Tuning a minibinder against a bacterial haloacid dehalogenase

The starting design is a helical minibinder of 80 residues that rests its third helix against a bacterial haloacid dehalogenase, with its fourth helix alongside. The structures and binding outcomes here are all computed predictions, with no measured affinities behind them.

Target sequence: MPTALLSDFSRVLLRPKDRKYTGGLNALHKRLLAELKGTYQILDYYELNDELLDFYKSLKAKYPVNLFTTDIIQNHPEIRARLKPVFDYIFAANDLGLSKKDPQAYIFIANKLHLDPHEIVYVDDQLTNVEAANKAGLTAFQYDNDNQEMIAKIKALLSPKP

Starting design: SIAKELVEEFAKKYIPPLESAQKLVEIMYKKVKKKYKKNPDDKLLQNVYNDFKYMYELKDYLTEKDFENFLNQLKELVSQ

The two are predicted to dock like this:
């Protein structure tokens, strides 16, 4: 039974308010910084998934909760302040030379956490990343914008220790 | 702590003109990255590294006020 949570960031925990924008979060952030400069307020253009973040925070009393991201925008001061009480570690794919599409990335993370892959629940919005995590032996779910469904799936899998 | 020493160096050398802040961030990022690579399990240092990484990667997009805000946040972070 899984005993730990690993979560993606992009379009799971942070998404653009403009639903027509389908590009990367970092690319939009750089554009807004350049266009708006000192008038740019990040939460006018992005929304945090507060319901899911609050749930992740509630897990920390019993379970390790960690983030796996390819983004830089999560280090924006307002975003960082929201993430700090939720996550123990942030695994930055770029810094570690990892690809989210490669099952070995999830094995590497499991080893760093001193866990077997089957102990980890993973949440990501991209099916190819979910498939890679499952191939590595994690239990991974695709996030599809339904927080209550995702919370129910995670609760059903996370086992209290005997 | 390593993190506190790095932030104190940044604070000591910081001056407000944008070009000066950008140059200092470039120098400090390289120092912080080197210390973080040698101490990857130091959570406070990881947080400091991530802030310098953000400032460095976005330095040409950030304002003087942005850099000043990061300086203040880093001071608060290492004072706890």
């Amino acid at each position: 039974m899984p005993t730990a949570l690993l979560s993606d960031f992009s379009r799971v925990l942070l998404r653009p308010k403009d639903r027509k924008y389908t590009g990367g979060l970092n690319a939009l952030h750089k554009r807004l910084l350049a266009e708006l400069k000192g008038t740019y307020q990040i939460l006018d253009y992005y929304e945090l998934n507060d319901e899911l973040l609050d749930f992740y925070k509630s897990l920390k009393a019993k379970y390790p909760v960690n983030l796996f991201t390819t983004d830089i925008i999560q280090n924006h001061p307002e975003i960082r302040a929201r993430l700090k009480p939720v996550f123990d570690y942030i695994f930055a794919a770029n810094d570690l030379g990892l690809s989210k599409k490669d099952p070995q990335a999830y094995i590497f993370i499991a080893n760093k956490l001193h866990l077997d892959p089957h102990e980890i629940v993973y949440v990501d919005d991209q099916l190819t990343n979910v498939e890679a995590a499952n191939k590595a032996g994690l239990t991974a779910f695709q996030y599809d914008n339904d927080n209550q469904e995702m919370i129910a799936k995670i609760k059903a899998l996370l086992s209290p220790k005997p | 702590s390593i993190a506190k020493e790095l932030v104190e160096e940044f604070a000591k050398k910081y001056i407000p003109p944008l070009e000066s802040a950008q140059k200092l961030v470039e120098i400090m990022y390289k120092k912080v990255k080197k210390k973080y690579k040698k101490n990857p399990d130091d959570k406070l240092l990881q947080n400091v590294y991530n802030d310098f990484k953000y400032m460095y990667e976005l330095k040409d997009y950030l304002t003087e006020k942005d850099f000043e805000n990061f300086l203040n946040q880093l001071k608060e972070l290492v004072s706890q």

Along the binder's third helix, K43 lies against target Y89 and Q46 hydrogen bonds to the backbone of target I90. Binder Y49 and K53 meet target D95, D51 pairs with target R80, and Y54 hydrogen bonds to target H29. Farther along, L58 and Y61 cover target K30 and L33, while F70 and Q73 reach from the fourth helix to target P77. Every substitution is in the binder, and each mutant is built on and compared with the best design so far, called the reference.

The first mutant combines Q46R and Y54F. Q46 bonds to the backbone of target I90, while Y54 bonds to target H29 and nestles among target I72, N75 and H76. The pair is predicted to bind far more weakly, and no reliable pose emerges. Phenylalanine lacks tyrosine's hydroxyl and arginine adds bulk and charge, so either could be responsible.

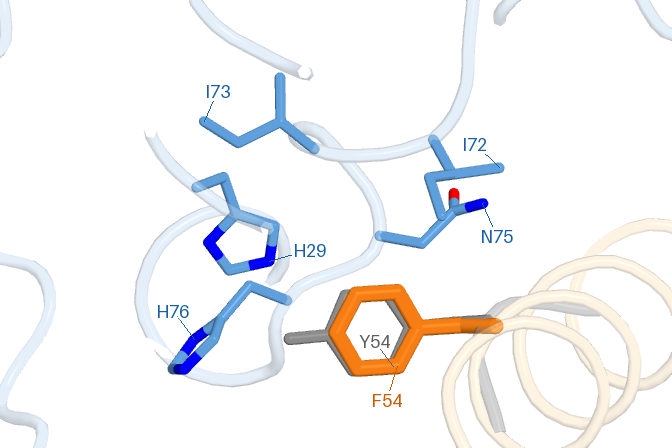
Y54F near target H29, I72, N75 and H76, with the old side chain in gray, the new one in orange and target residues in blue. In every panel, a dashed line is a polar contact in that particular model; the discussion ignores those that don't recur across predictions.

L77F enlarges a fourth-helix leucine that only grazes target R80 and K84. Predicted binding is about the same, and the reference stays. The ring rests on target R80, but binder F70 loses touch with target P77, so gains and losses may cancel.

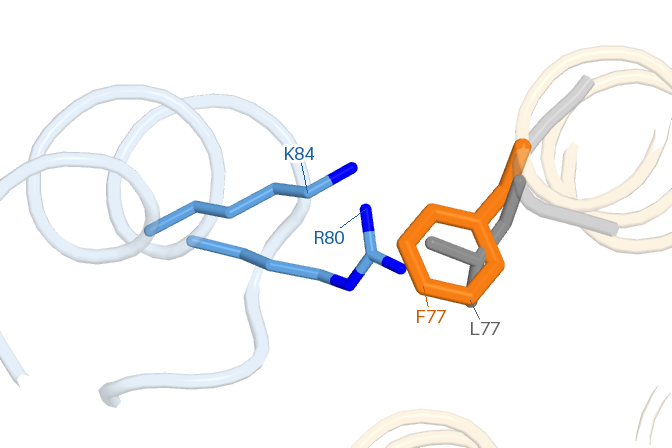
L77F beside target R80 and K84.

K53F replaces a third-helix lysine that lies against target I72 and forms a salt bridge with target D95. The substitution is predicted to be harmless, though no improvement, and is not kept. Phenylalanine still touches target D95, and binder K33 takes over the salt bridge, which may cushion the loss.

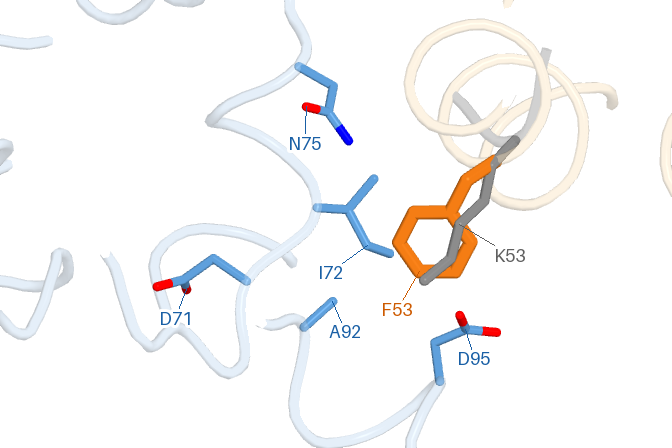
K53F among target D71, I72, N75, A92 and D95.

Q22K and N69L alter the second and fourth helices, where neither original residue keeps a steady hold on the target. This mutant is predicted to bind more tightly and becomes the reference. K22 still makes no lasting contact, while L69 settles against target P77. Leucine suits proline's nonpolar ring, a plausible source of the gain, although the two substitutions are not tested apart.

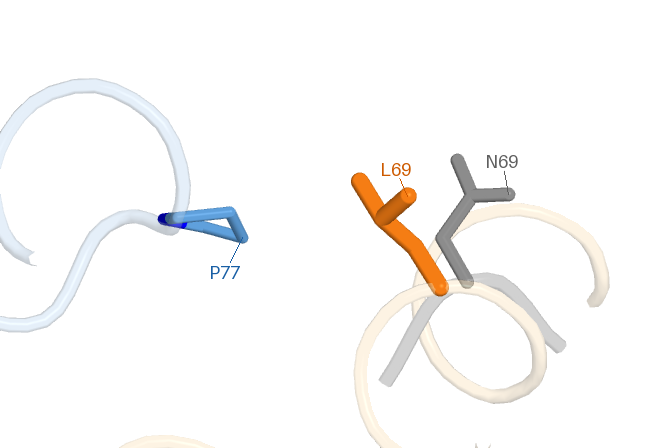
N69L next to target P77.

K43E and E57D come together on the third helix. In the new reference, K43 forms a salt bridge with target D88, and E57 touches target I72 close to the like charge of target D71. Predicted binding is much weaker. D57 keeps its contact with target I72, but E43 hardly reaches target D88. Turning an attractive charge pair into a repulsive one probably hurts, though the shorter acid at 57 may contribute.

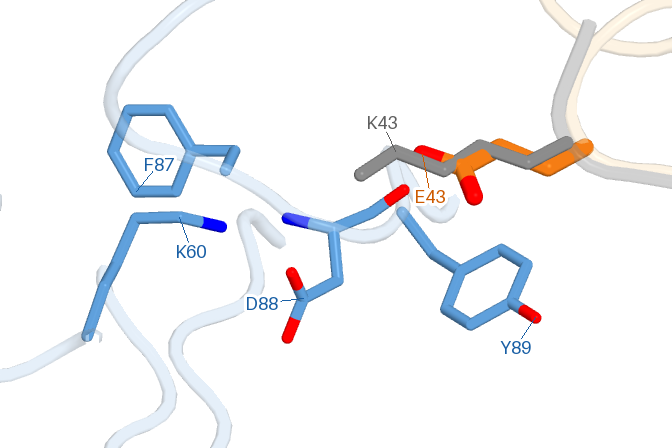
K43E with target K60, F87, D88 and Y89.

D51Y changes an aspartate midway along the third helix that hydrogen bonds to target N75 and forms a salt bridge with target R80. It is predicted to be very harmful. Tyrosine still leans on target R80 but makes neither polar interaction, suggesting that this spot needs a compact negative group more than extra surface.

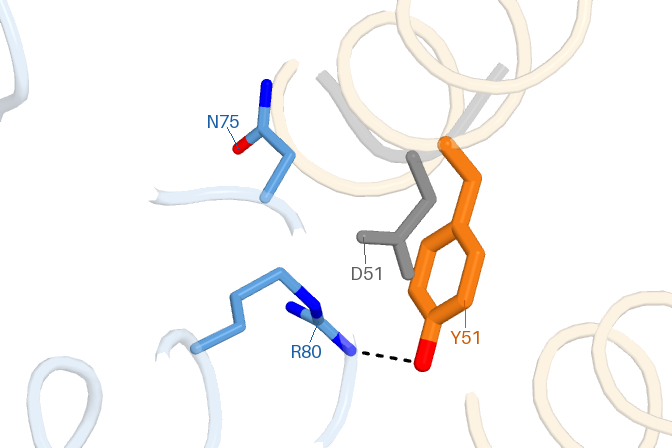
D51Y beside target N75 and R80.

At the end of that helix, Y61W swaps out a tyrosine resting on target L33 and A34. The mutant is predicted to bind more weakly. Tryptophan keeps both neighbors and adds target K30, so the contacts do not explain the decline.

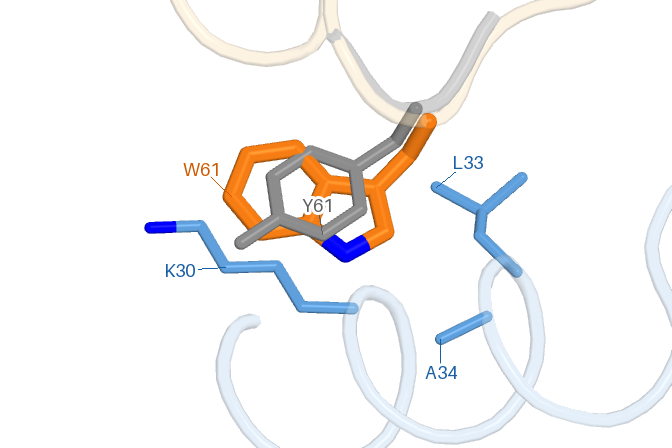
Y61W alongside target K30, L33 and A34.

N50T replaces a third-helix asparagine that just brushes target N75 and I90. The change is predicted to be harmful. Threonine sits against target N75 and R80, but binder K43 loses its salt bridge to target D88 and binder D41 its backbone hydrogen bond to target Y89. The branched side chain may buy local contact at the expense of the fit nearby.

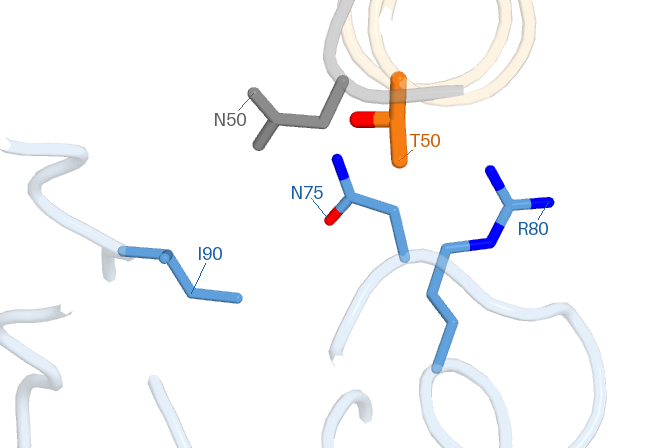
N50T near target N75, R80 and I90.

Y49T and E57S shorten two third-helix side chains. Y49 lies against target D95 and hydrogen bonds to it, while E57 touches target I72 near target D71. Together they are predicted to weaken binding. T49 has no steady partner, and S57 only skims target K30 and I72. Any relief from removing the like charge seems to be outweighed by the lost contacts.

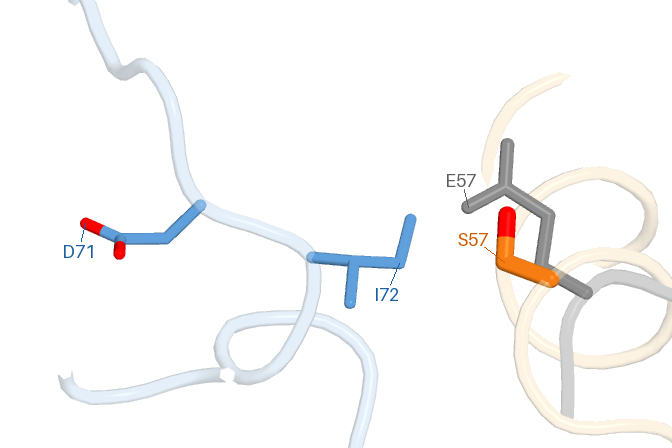
E57S beside target D71 and I72.

Q73M changes a fourth-helix glutamine that rests on target P77. It is predicted to be helpful and is carried into the reference. Methionine touches both target P77 and R80, and binder K53 regains contact with target I72. A flexible nonpolar chain likely suits the proline ring and the hydrocarbon stretch of the arginine better than an amide does.

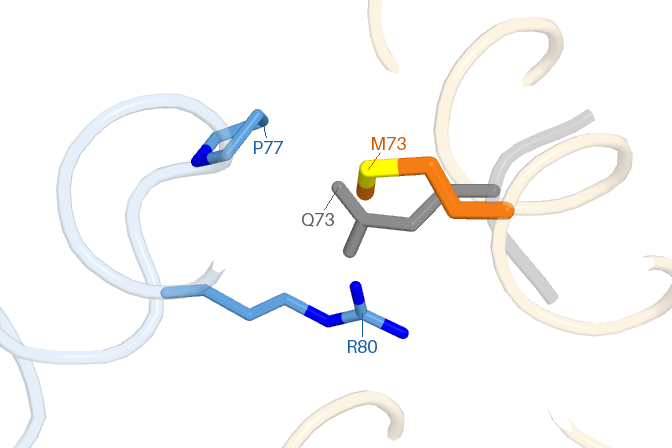
Q73M with target P77 and R80.

M28Q replaces a second-helix methionine that has no lasting contact with the target. This mutant is predicted to bind more weakly. Glutamine makes no steady contact either, so the interface offers no explanation. One possibility is that methionine supports the binder's own fold.

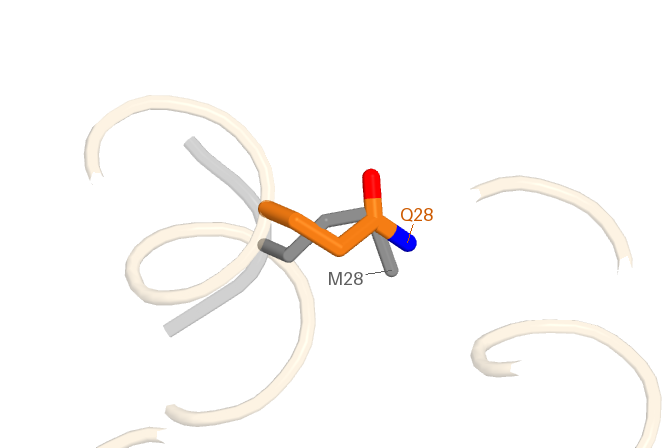
M28Q, with no target residue close enough to draw.

Q46M is paired with N72E. On the third helix, Q46 touches target Y89 and bonds to the backbone of target I90, while N72 on the fourth has no regular partner. The pair is predicted to bind more tightly, and both substitutions join the reference. M46 gives up the hydrogen bond but stays against target Y89, and E72 remains unengaged. Methionine may suit the aromatic ring better, though an indirect effect of the added charge cannot be excluded.

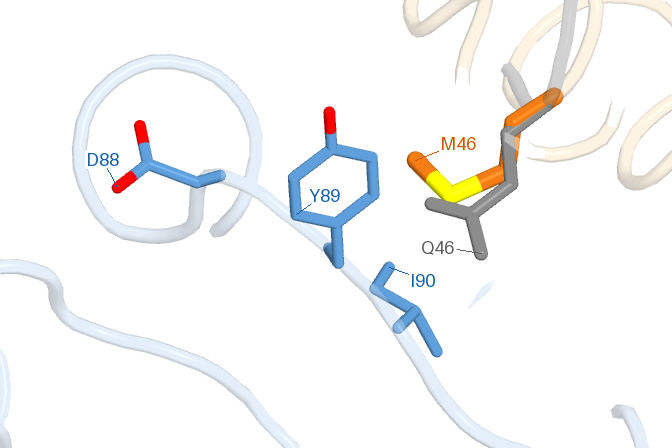
Q46M near target D88, Y89 and I90.

The next mutant carries N50D and Y54F. N50 lightly touches target N75 and I90, and Y54 bonds to target H29 from its place among target I72, N75 and H76. Binding is predicted to be far weaker. The binder shifts, leaving F54 against target N75 and R80 and D50 scarcely reaching that arginine. Losing the hydroxyl may release the ring from its site, but the new acid beside binder D51 could also disturb the fit.

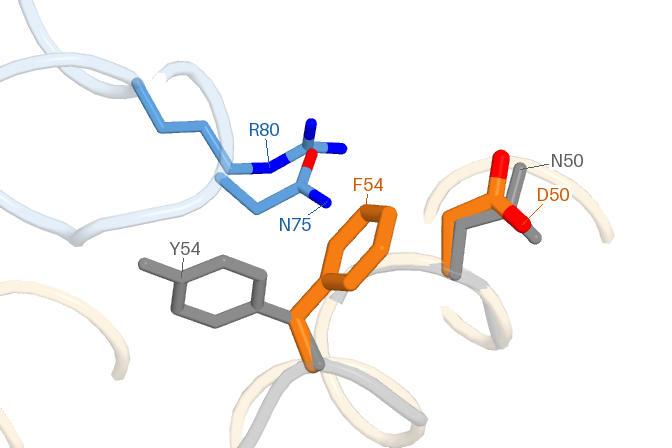
Y54F and N50D near target N75 and R80, with the old binder laid onto the new pose.

L62M alters a leucine in the loop after the third helix, in glancing contact with target L33. It is predicted to be harmful. Methionine holds no steady contact, though so small a loss hardly explains the result on its own.

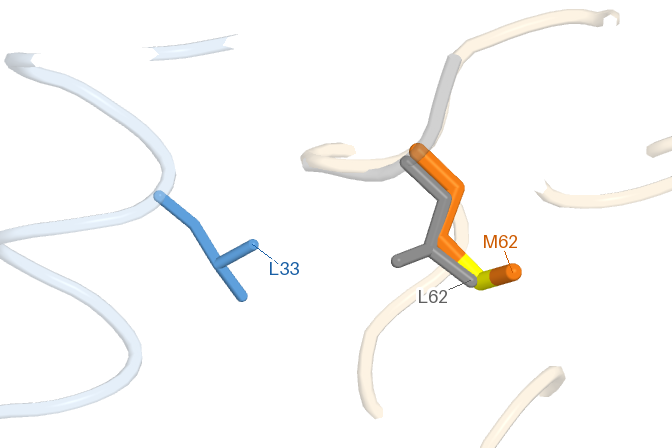
L62M next to target L33.

M46F puts a ring in place of the methionine lying against target Y89. Predicted binding is essentially unchanged, so methionine stays. Phenylalanine reaches target Y89, F91 and L96, and the binder moves. Its D41 gains a salt bridge to target K112, but its K43 loses the bridge to target D88 and its Y49 the hydrogen bond to target D95. This looks like an even trade.

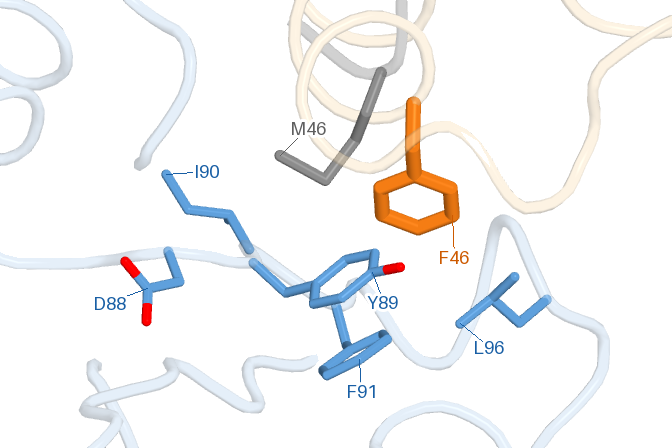
M46F among target D88, Y89, I90, F91 and L96.

D41E is combined with Y54F. D41, in the loop before the third helix, makes a backbone hydrogen bond with target Y89, and Y54 has its usual bond to target H29. The mutant is predicted to bind much more weakly, with no dependable placement on the target. A third large setback involving Y54F casts suspicion on the missing hydroxyl, although another substitution accompanies it each time.

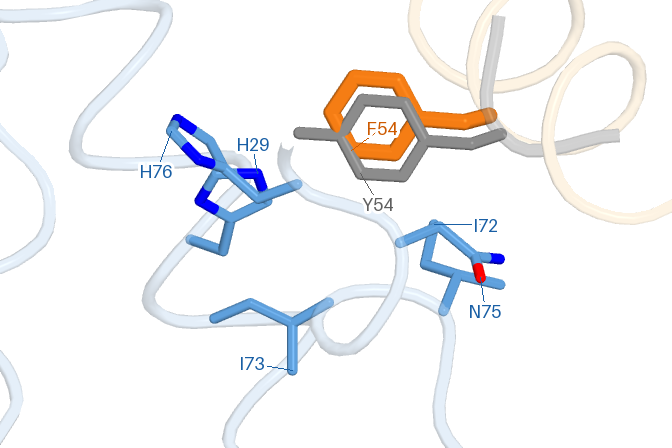
Y54F with target H29, I72, I73, N75 and H76.

L69Q and F70D make polar residues of two fourth-helix neighbors that both rest on target P77. They are predicted to be very harmful. Q69 still touches the proline, but D70 nearly loses it, and several contacts elsewhere disappear. An amide and an acid probably make a poor cover for this nonpolar ring, and may also unsettle the binder's helix packing.

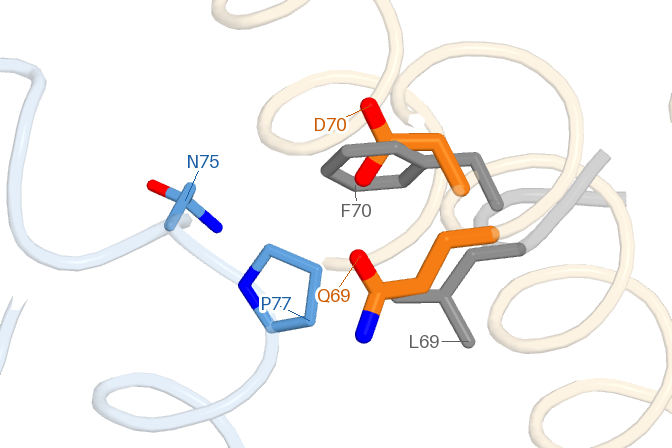
F70D and L69Q near target N75 and P77.

K43E, this time alone, reverses the charge of the lysine that touches target Y89 and pairs with target D88. It is predicted to bind more weakly. Glutamate loses the salt bridge and only grazes target D88, and a new bridge from binder D41 to target K112 apparently fails to compensate. The drop is smaller than with K43E and E57D together, hinting that E57D has its own cost, though the references differ.

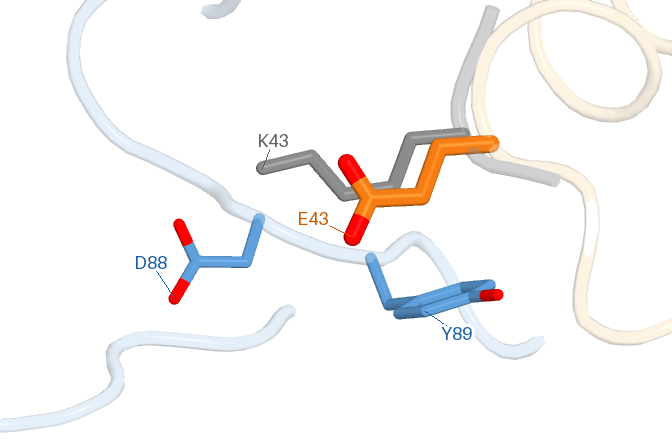
K43E beside target D88 and Y89.

The best design carries Q22K, Q46M, N69L, N72E and Q73M. It is predicted to bind far more tightly than the start, and its interface is modelled with confidence.

Final design: SIAKELVEEFAKKYIPPLESAKKLVEIMYKKVKKKYKKNPDDKLLMNVYNDFKYMYELKDYLTEKDFELFLEMLKELVSQ

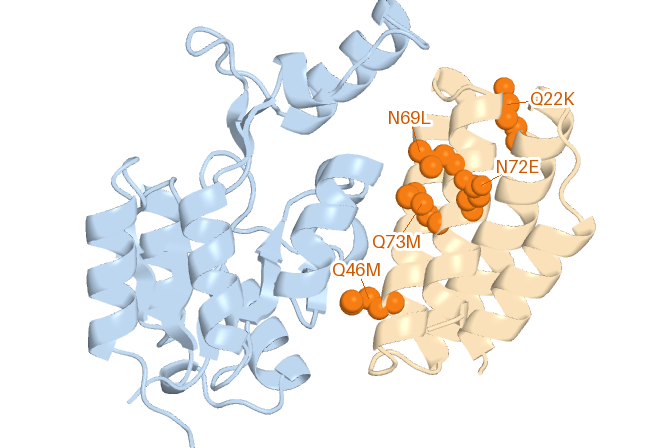
The whole final complex, with the target in pale blue, the binder in pale orange and side chains that differ from the start as orange spheres.

Against this target, the predictions favor keeping the specific polar pairings of the binder's third helix. They prefer a small acid at 51 for target N75 and R80, and a positive charge at 43 for target D88. Tyrosines at 54 and 49, bonding to target H29 and D95 respectively, also appear worth keeping, though that evidence comes only from paired substitutions. Position 53 is more forgiving, perhaps because another lysine can stand in.

Around those pairings, the predictions favor nonpolar side chains: leucine, phenylalanine and methionine at binder positions 69, 70 and 73 over target P77, and probably methionine at 46 against target Y89. The best design also keeps L58 and Y61 on target L33. The changes to avoid are an acid facing target D88, polar replacements at 69 and 70 together, and tyrosine in place of the acid at 51. Extra contact alone earns no predicted gain, as tryptophan at 61, threonine at 50 and phenylalanine at 46 or 77 show, and binder M28 and L62 are favored over the replacements tried despite having little or no contact with the target.